# Side-chain swaps in an antibody Fv against AlmF

A phenylalanine projecting from a helix, just after an aspartate and a serine, marks the site studied on AlmF, the glycine carrier protein of a lipid A modification system in Gammaproteobacteria.

Target sequence: MKQAIENILIERLQTSIEGISSILTNKFFDEFDSFSFIDIVAKVESQFSAQINLFDMPLTMESSVNEVIDWLVSEVGE

Starting Fv: VH: QVQLQESGPGLVKPSETLSLTCTVSGYSITSSYEWNWIRQPFGKGLEWMGYITSKGRTKFNPSLKNRVTISRDTSKNQFSLKLSSVTAADTAVYYCARFGPLPGLAYWGQGTTVTVSS VL: DIQMTQSPSSLSASVGDRVTITCRASQDIYKYLNWYQQKPGKAPKLLIYYASSLESGVPSRFSGSGSGTDYTFTISSLQPEDIATYFCQQYFSIPVTFGGGTKLEIK

Predicted complex (target, then binder):
Amino acid sequence: MKQAIENILIERLQTSIEGISSILTNKFFDEFDSFSFIDIVAKVESQFSAQINLFDMPLTMESSVNEVIDWLVSEVGE
Amino acid sequence: QVQLQESGPGLVKPSETLSLTCTVSGYSITSSYEWNWIRQPFGKGLEWMGYITSKGRTKFNPSLKNRVTISRDTSKNQFSLKLSSVTAADTAVYYCARFGPLPGLAYWGQGTTVTVSS
Amino acid sequence: DIQMTQSPSSLSASVGDRVTITCRASQDIYKYLNWYQQKPGKAPKLLIYYASSLESGVPSRFSGSGSGTDYTFTISSLQPEDIATYFCQQYFSIPVTFGGGTKLEIK
């Protein structure tokens, strides 16, 4: 599940598993713009047949890449 | 508390470059969010022109891509629009605005009117 | 590009009426849709974001609903100060696109 979400990010950045690992502690919104975030959420919803409630998300504009990934994992039920 | 304010000449001659600056207070343009230019011809709809990100990357509306430049001066917390080769069709109210994933375009400047006329 | 088709283009109603405005997207926008109020000579003001969420300080008579391609904005009981043009706006993808607007007048 976490790997499947990471693969969405890898494709979005056109990078590798190593590339994602190197940025996990970086601010998510330094690496991805708001439109990338919205697209990633939509792809996770589609791939996992999930509904993600953005209004209750624990994330801020300062959240790390890893915090966004962990949140998405929690939203899809694992 | 976050405020955006447009400034620049209100009159521009055809074929010249329109240049506007947005001054931001209450938030650093290098921290997060996308910093946008949006225009509205009188009595017409809104057109998104493009943005610059907190990291300095830009995206533009494909319909305007060849004529639009967006830049920033981080020391003054400002970002700027240049629109080249203007015509009367570029006469509009120009807004700057902050975009985020929620709630989108919540913070707008008051707008500045630019008239293209000889 | 995602086209936003807004209707009606103009609307006249009485104080106390329920007002409904619709927007249709040319593709699924996954509720990434905002509603704005614009008074003459002013910047747009965000009223509703993410299709149905009320922005802070906005009166509860304003509401939004919808999903997929079809979205609705409602004023439950029209007030005199609601004279304005109303716009929908998708923010699912760039270029960001707006509906053509609905000019609302009070009889």

Structures and outcomes are computed rather than measured, with a model's assessment of the interface deciding each comparison. Numbering is sequential along each chain. HC and LC mark the binder's heavy and light chains, and residues without either label belong to the target. Each trial is compared with the incumbent, the best design so far.

## Trial 1: HC p.Lys55Ser

Serine replaces HC Lys55, which rests against target Asp30 from CDR-H2. The variant comes out behind in the prediction. Serine hardly reaches Asp30, and the salt bridge from HC Lys59 to Asp33 is among the contacts lost. Removing a long, positive side chain near these aspartates may be the cost.

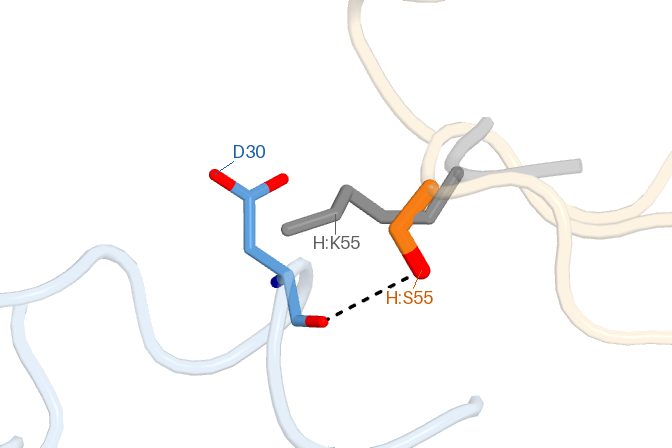
HC p.Lys55Ser beside Asp30, with the old side chain gray, the new one orange and the target blue. Here and below, any dashes link polar atoms that lie close in one sampled model; the text goes by what most predictions agree on, which may be fewer bonds.

## Trial 2: HC p.Phe99Leu

HC Phe99 in CDR-H3, which lies against Ser34 and the projecting Phe35, becomes leucine. The modelled interaction gets weaker. Leucine keeps Phe35 but loses Ser34, suggesting that it covers this stretch of helix less well than a flat ring.

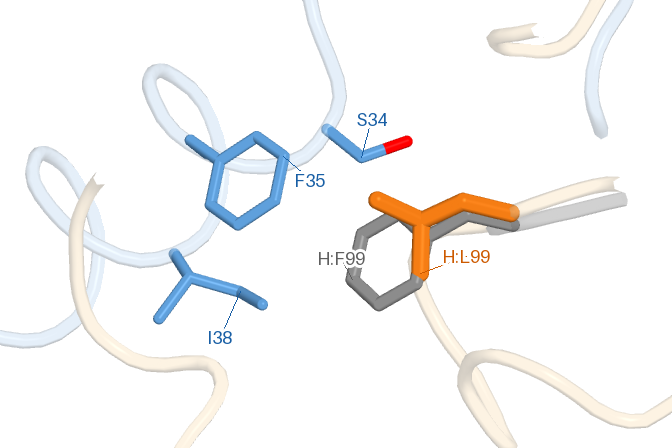
HC p.Phe99Leu with target Ser34, Phe35 and Ile38.

## Trial 3: HC p.Ser31Asp, HC p.Tyr33Arg, LC p.Tyr49Phe and LC p.Ile94Ser

Before these swaps, HC Ser31 makes a backbone hydrogen bond to Lys27, HC Tyr33 touches Met61, LC Tyr49 touches Phe55, and LC Ile94 touches Phe35. The combination is far inferior by the score. HC Asp31 has no lasting contact, while the other replacements keep their partners. Polar side chains beside hydrophobic Met61 and Phe35 may be unfavorable, but no swap is isolated.

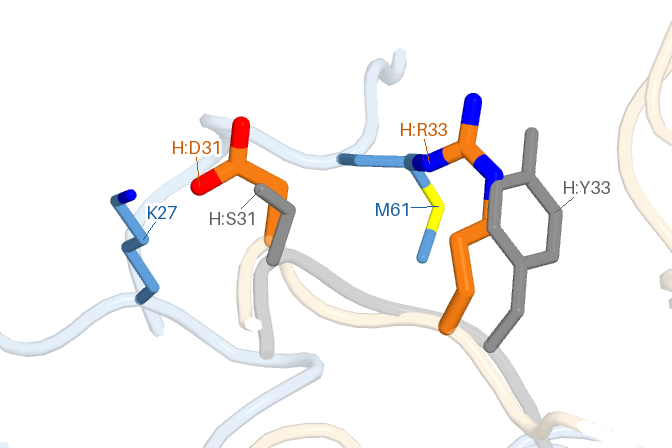
HC p.Tyr33Arg and HC p.Ser31Asp with target Lys27 and Met61.

## Trial 4: HC p.Ser54Arg

Arginine replaces HC Ser54, a CDR-H2 residue that only grazes Phe29 and Asp30. The design comes out behind in the prediction. Arginine nevertheless meets Phe29, forms salt bridges with Asp30 and Glu62, and hydrogen-bonds to the Met61 backbone. Changes elsewhere may outweigh these gains: HC Ser31 and HC Ser32 lose hydrogen bonds, HC Lys59 loses its salt bridge, and HC Glu34 lies near the similarly charged Asp33.

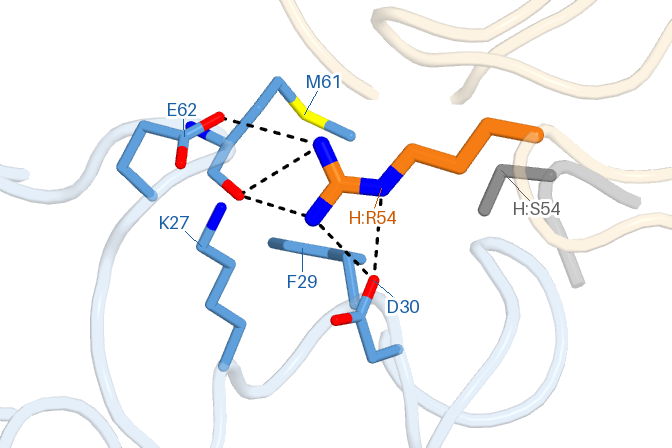
HC p.Ser54Arg with target Phe29, Asp30, Met61 and Glu62.

## Trial 5: HC p.Lys59Phe

HC Lys59 in CDR-H2, the salt-bridge partner of Asp33, becomes phenylalanine. The prediction is essentially unchanged, and the incumbent stays. The ring only brushes Asp33, so the salt bridge appears to bring little net benefit, as is common for ion pairs competing with water.

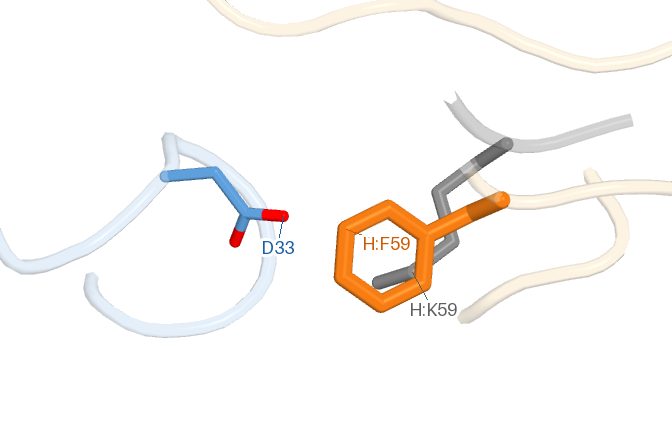
HC p.Lys59Phe with target Asp33.

## Trial 6: LC p.Leu33Phe

Phenylalanine replaces LC Leu33, a CDR-L1 residue without persistent target contact. The variant is superior by the score and becomes the incumbent. The ring also stays clear of the target, and the HC Lys59 salt bridge disappears. Contacts do not explain the gain, although altered support beneath the loop is possible.

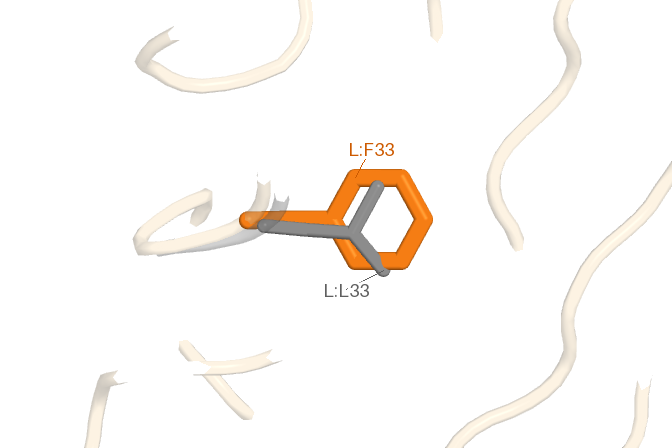
LC p.Leu33Phe, with no target residue close enough to draw.

## Trial 7: HC p.Ser32Gly, HC p.Lys55Ala, HC p.Lys59Tyr and LC p.Ser53Gly

In the new incumbent, HC Ser32 hydrogen-bonds to Lys27 and touches Met61, HC Lys55 meets Asp30, HC Lys59 has no stable partner, and LC Ser53 meets Phe55. The modelled interaction gets stronger, and all four swaps carry forward. Each new residue only skims the target, so added contact is not the explanation. The smaller residues may let the loops settle differently. HC Lys55 is dispensable in this combination, despite the result with serine in trial 1.

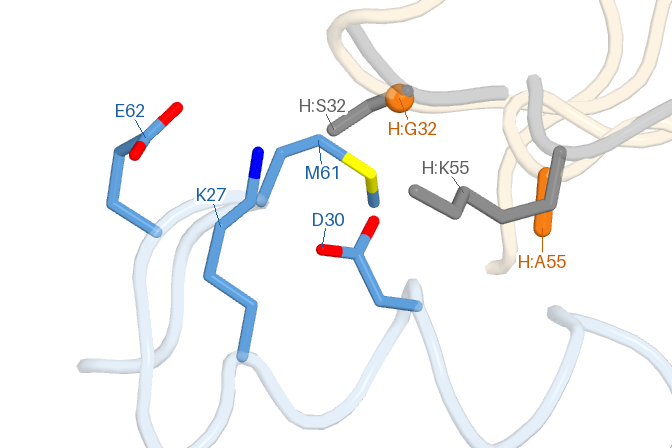
HC p.Ser32Gly and HC p.Lys55Ala with target Lys27, Asp30, Met61 and Glu62.

## Trial 8: HC p.Phe99Tyr

This swap adds a hydroxyl to HC Phe99, the ring against Ser34 and Phe35. The result is inferior by the score. Tyrosine keeps both partners, leaving no obvious cause in the contacts. Burying a hydroxyl without a hydrogen-bond partner may carry a penalty.

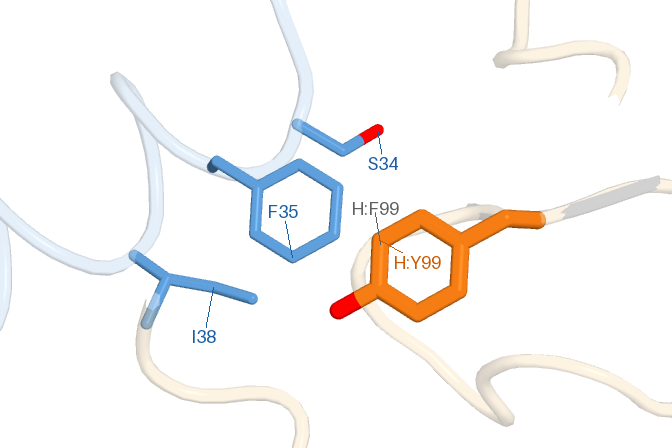
HC p.Phe99Tyr with target Ser34, Phe35 and Ile38.

## Trial 9: HC p.Gly100Asp and HC p.Leu105Phe

Both swaps fall in CDR-H3, where HC Gly100 grazes Ser34 and HC Leu105 makes no sustained contact. The pair comes out ahead in the prediction and joins the incumbent. Neither replacement engages the target more closely, though HC Glu34 gains Phe35 and LC Phe92 loses Ile38. A better-supported loop is one possible reason, and neither swap can be credited alone.

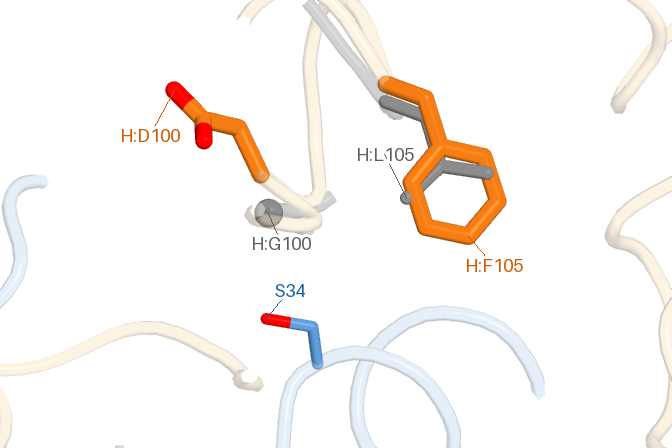
HC p.Gly100Asp and HC p.Leu105Phe with target Ser34.

## Trial 10: LC p.Tyr49Phe and LC p.Tyr91Gln

The framework residue LC Tyr49 touches Phe55, and LC Tyr91 in CDR-L3 touches Ile38. The variant is about level by the score and is not kept. Phenylalanine preserves the Phe55 contact, whereas glutamine only brushes Phe35 and Ile38. Neither tyrosine seems essential in this pairing.

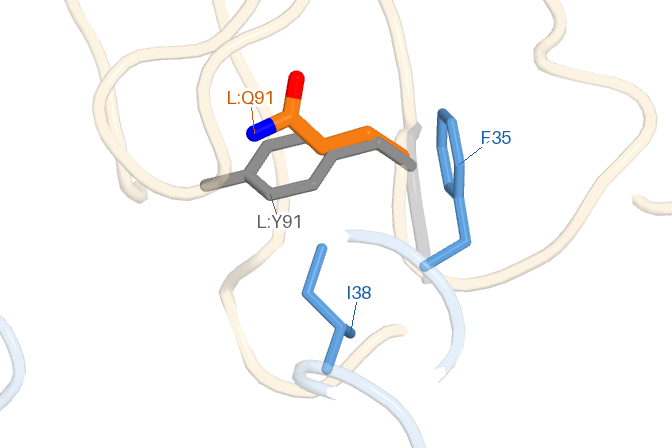
LC p.Tyr91Gln with target Phe35 and Ile38.

## Trial 11: HC p.Tyr51Trp and LC p.Tyr32His

HC Tyr51 in CDR-H2 hydrogen-bonds to Asp33 and lies against it and Phe35, while LC Tyr32 in CDR-L1 spans Ile38 and Leu54. The modelled interaction gets much weaker. Tryptophan keeps both neighbors but loses the hydrogen bond, histidine loses Leu54, and HC Glu34 parts from Asp33 and Phe35. Either swap, or both, could be responsible.

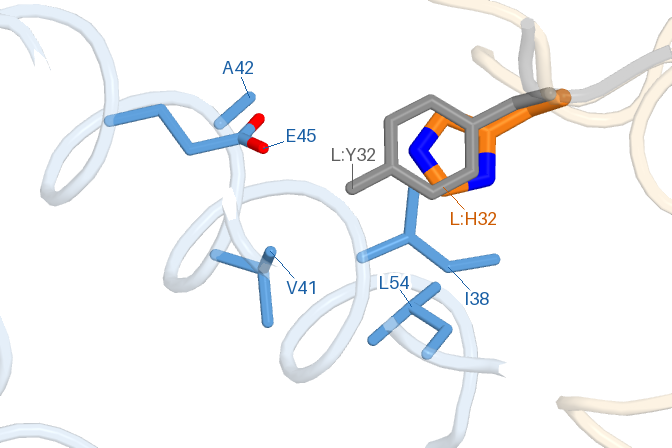
LC p.Tyr32His with target Ile38, Val41, Ala42, Glu45 and Leu54.

## Trial 12: HC p.Tyr27His, HC p.Thr53Ile, HC p.Phe99Tyr and LC p.Tyr50Ile

HC Tyr27 skims Met61, and HC Thr53 meets Asp33. HC Phe99 covers Ser34, Phe35 and Ile38, while LC Tyr50 covers Leu54 and Phe55. The set comes out far behind in the prediction. LC Ile50 keeps its partners, but HC His27 disengages, HC Ile53 only grazes Asp30 and Asp33, HC Tyr99 loses Ile38, and HC Pro101 loses Phe37. Trial 8 suggests that HC Tyr99 accounts for part of the decline.

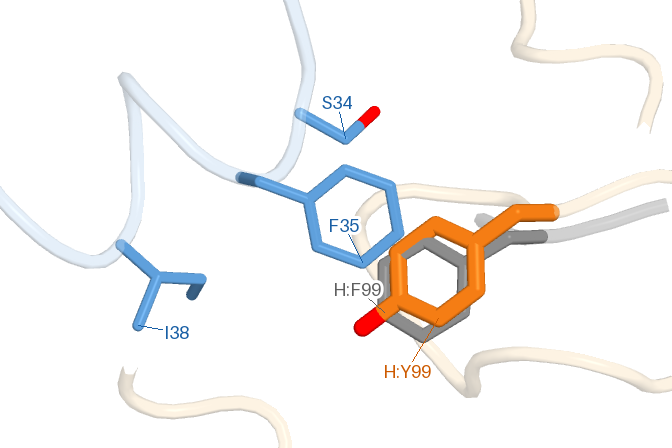
HC p.Phe99Tyr beside target Ser34, Phe35 and Ile38.

## Trial 13: LC p.Ile94Pro

Proline replaces LC Ile94, which leans on Phe35 from CDR-L3. The modelled interaction holds roughly steady, and the incumbent remains. Proline also meets Phe35, suggesting that another compact nonpolar side chain can serve here.

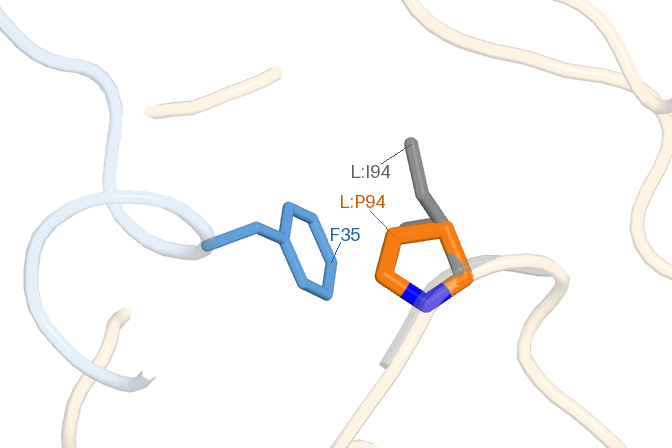
LC p.Ile94Pro with target Phe35.

## Trial 14: HC p.Tyr33Thr and LC p.Tyr91Leu

HC Tyr33 in CDR-H1 contacts Met61, and LC Tyr91 contacts Ile38. The double swap is inferior by the score. Threonine still reaches Met61, but leucine makes only glancing contact with Phe35 and Ile38. A similar loss at Ile38 is tolerated in trial 10, which points tentatively to the missing HC ring, although leucine itself may fit poorly.

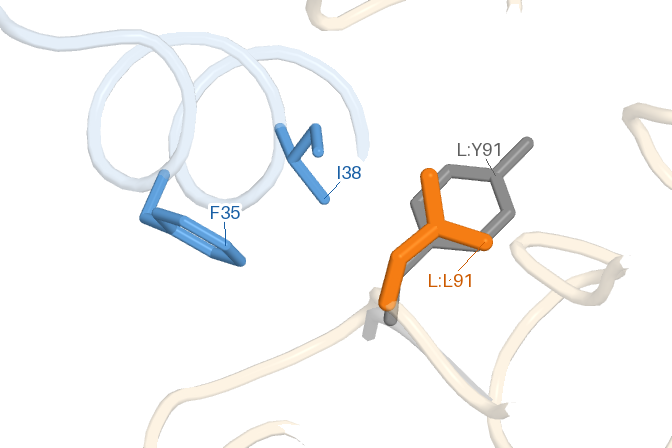
LC p.Tyr91Leu with target Phe35 and Ile38.

## Trial 15: HC p.Tyr59Lys

HC Tyr59, in marginal contact with Asp33, reverts to lysine. The two designs are about even in the prediction, so tyrosine stays. Lysine does not restore the original salt bridge, consistent with this position contributing little.

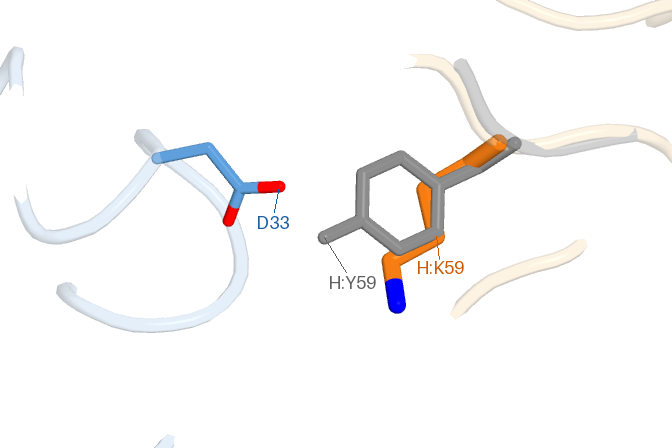
HC p.Tyr59Lys with target Asp33.

## The resulting design and what AlmF favors

The best design is the one from trial 9, which is far superior to the start by the score and has a confidently predicted interface. It carries HC p.Ser32Gly, HC p.Lys55Ala, HC p.Lys59Tyr, HC p.Gly100Asp, HC p.Leu105Phe, LC p.Leu33Phe and LC p.Ser53Gly.

Final Fv: VH: QVQLQESGPGLVKPSETLSLTCTVSGYSITSGYEWNWIRQPFGKGLEWMGYITSAGRTYFNPSLKNRVTISRDTSKNQFSLKLSSVTAADTAVYYCARFDPLPGFAYWGQGTTVTVSS VL: DIQMTQSPSSLSASVGDRVTITCRASQDIYKYFNWYQQKPGKAPKLLIYYASGLESGVPSRFSGSGSGTDYTFTISSLQPEDIATYFCQQYFSIPVTFGGGTKLEIK

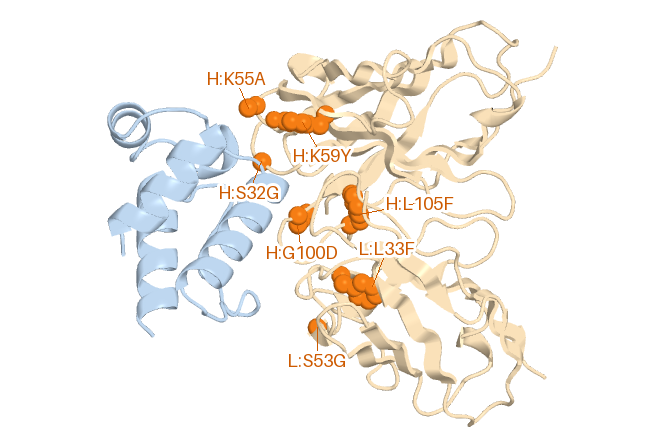
The final complex, with the target pale blue, the binder pale orange and side chains that differ from the start as orange spheres.

The predictions favor a largely nonpolar enclosure for target Phe35, built from HC Phe99, HC Tyr51, LC Val96 and isoleucine or proline at LC position 94. At HC position 99, phenylalanine is preferred to both leucine and tyrosine. LC Tyr32, LC Tyr49, LC Tyr50, LC Tyr91 and HC Leu102 cover the patch formed by Ile38, Leu54 and Phe55, while HC Tyr33 and HC Pro101 cover Met61. Hydrogen bonds run from HC Glu34 to Ser34, HC Tyr51 to Asp33 and HC Arg57 to the Asp30 backbone, though none is tested alone.

Predicted gains come from residues with little or no target contact in the final model: phenylalanine at LC position 33, the CDR-H3 pair, and a group dominated by small residues at the rim. HC position 59 accepts lysine, phenylalanine or tyrosine. The predictions disfavor arginine at HC position 54 despite its salt bridges, as well as the combinations that replace HC Tyr33, or HC Tyr51 with LC Tyr32. Overall, they favor keeping the central aromatic contacts and adjusting the loops around them.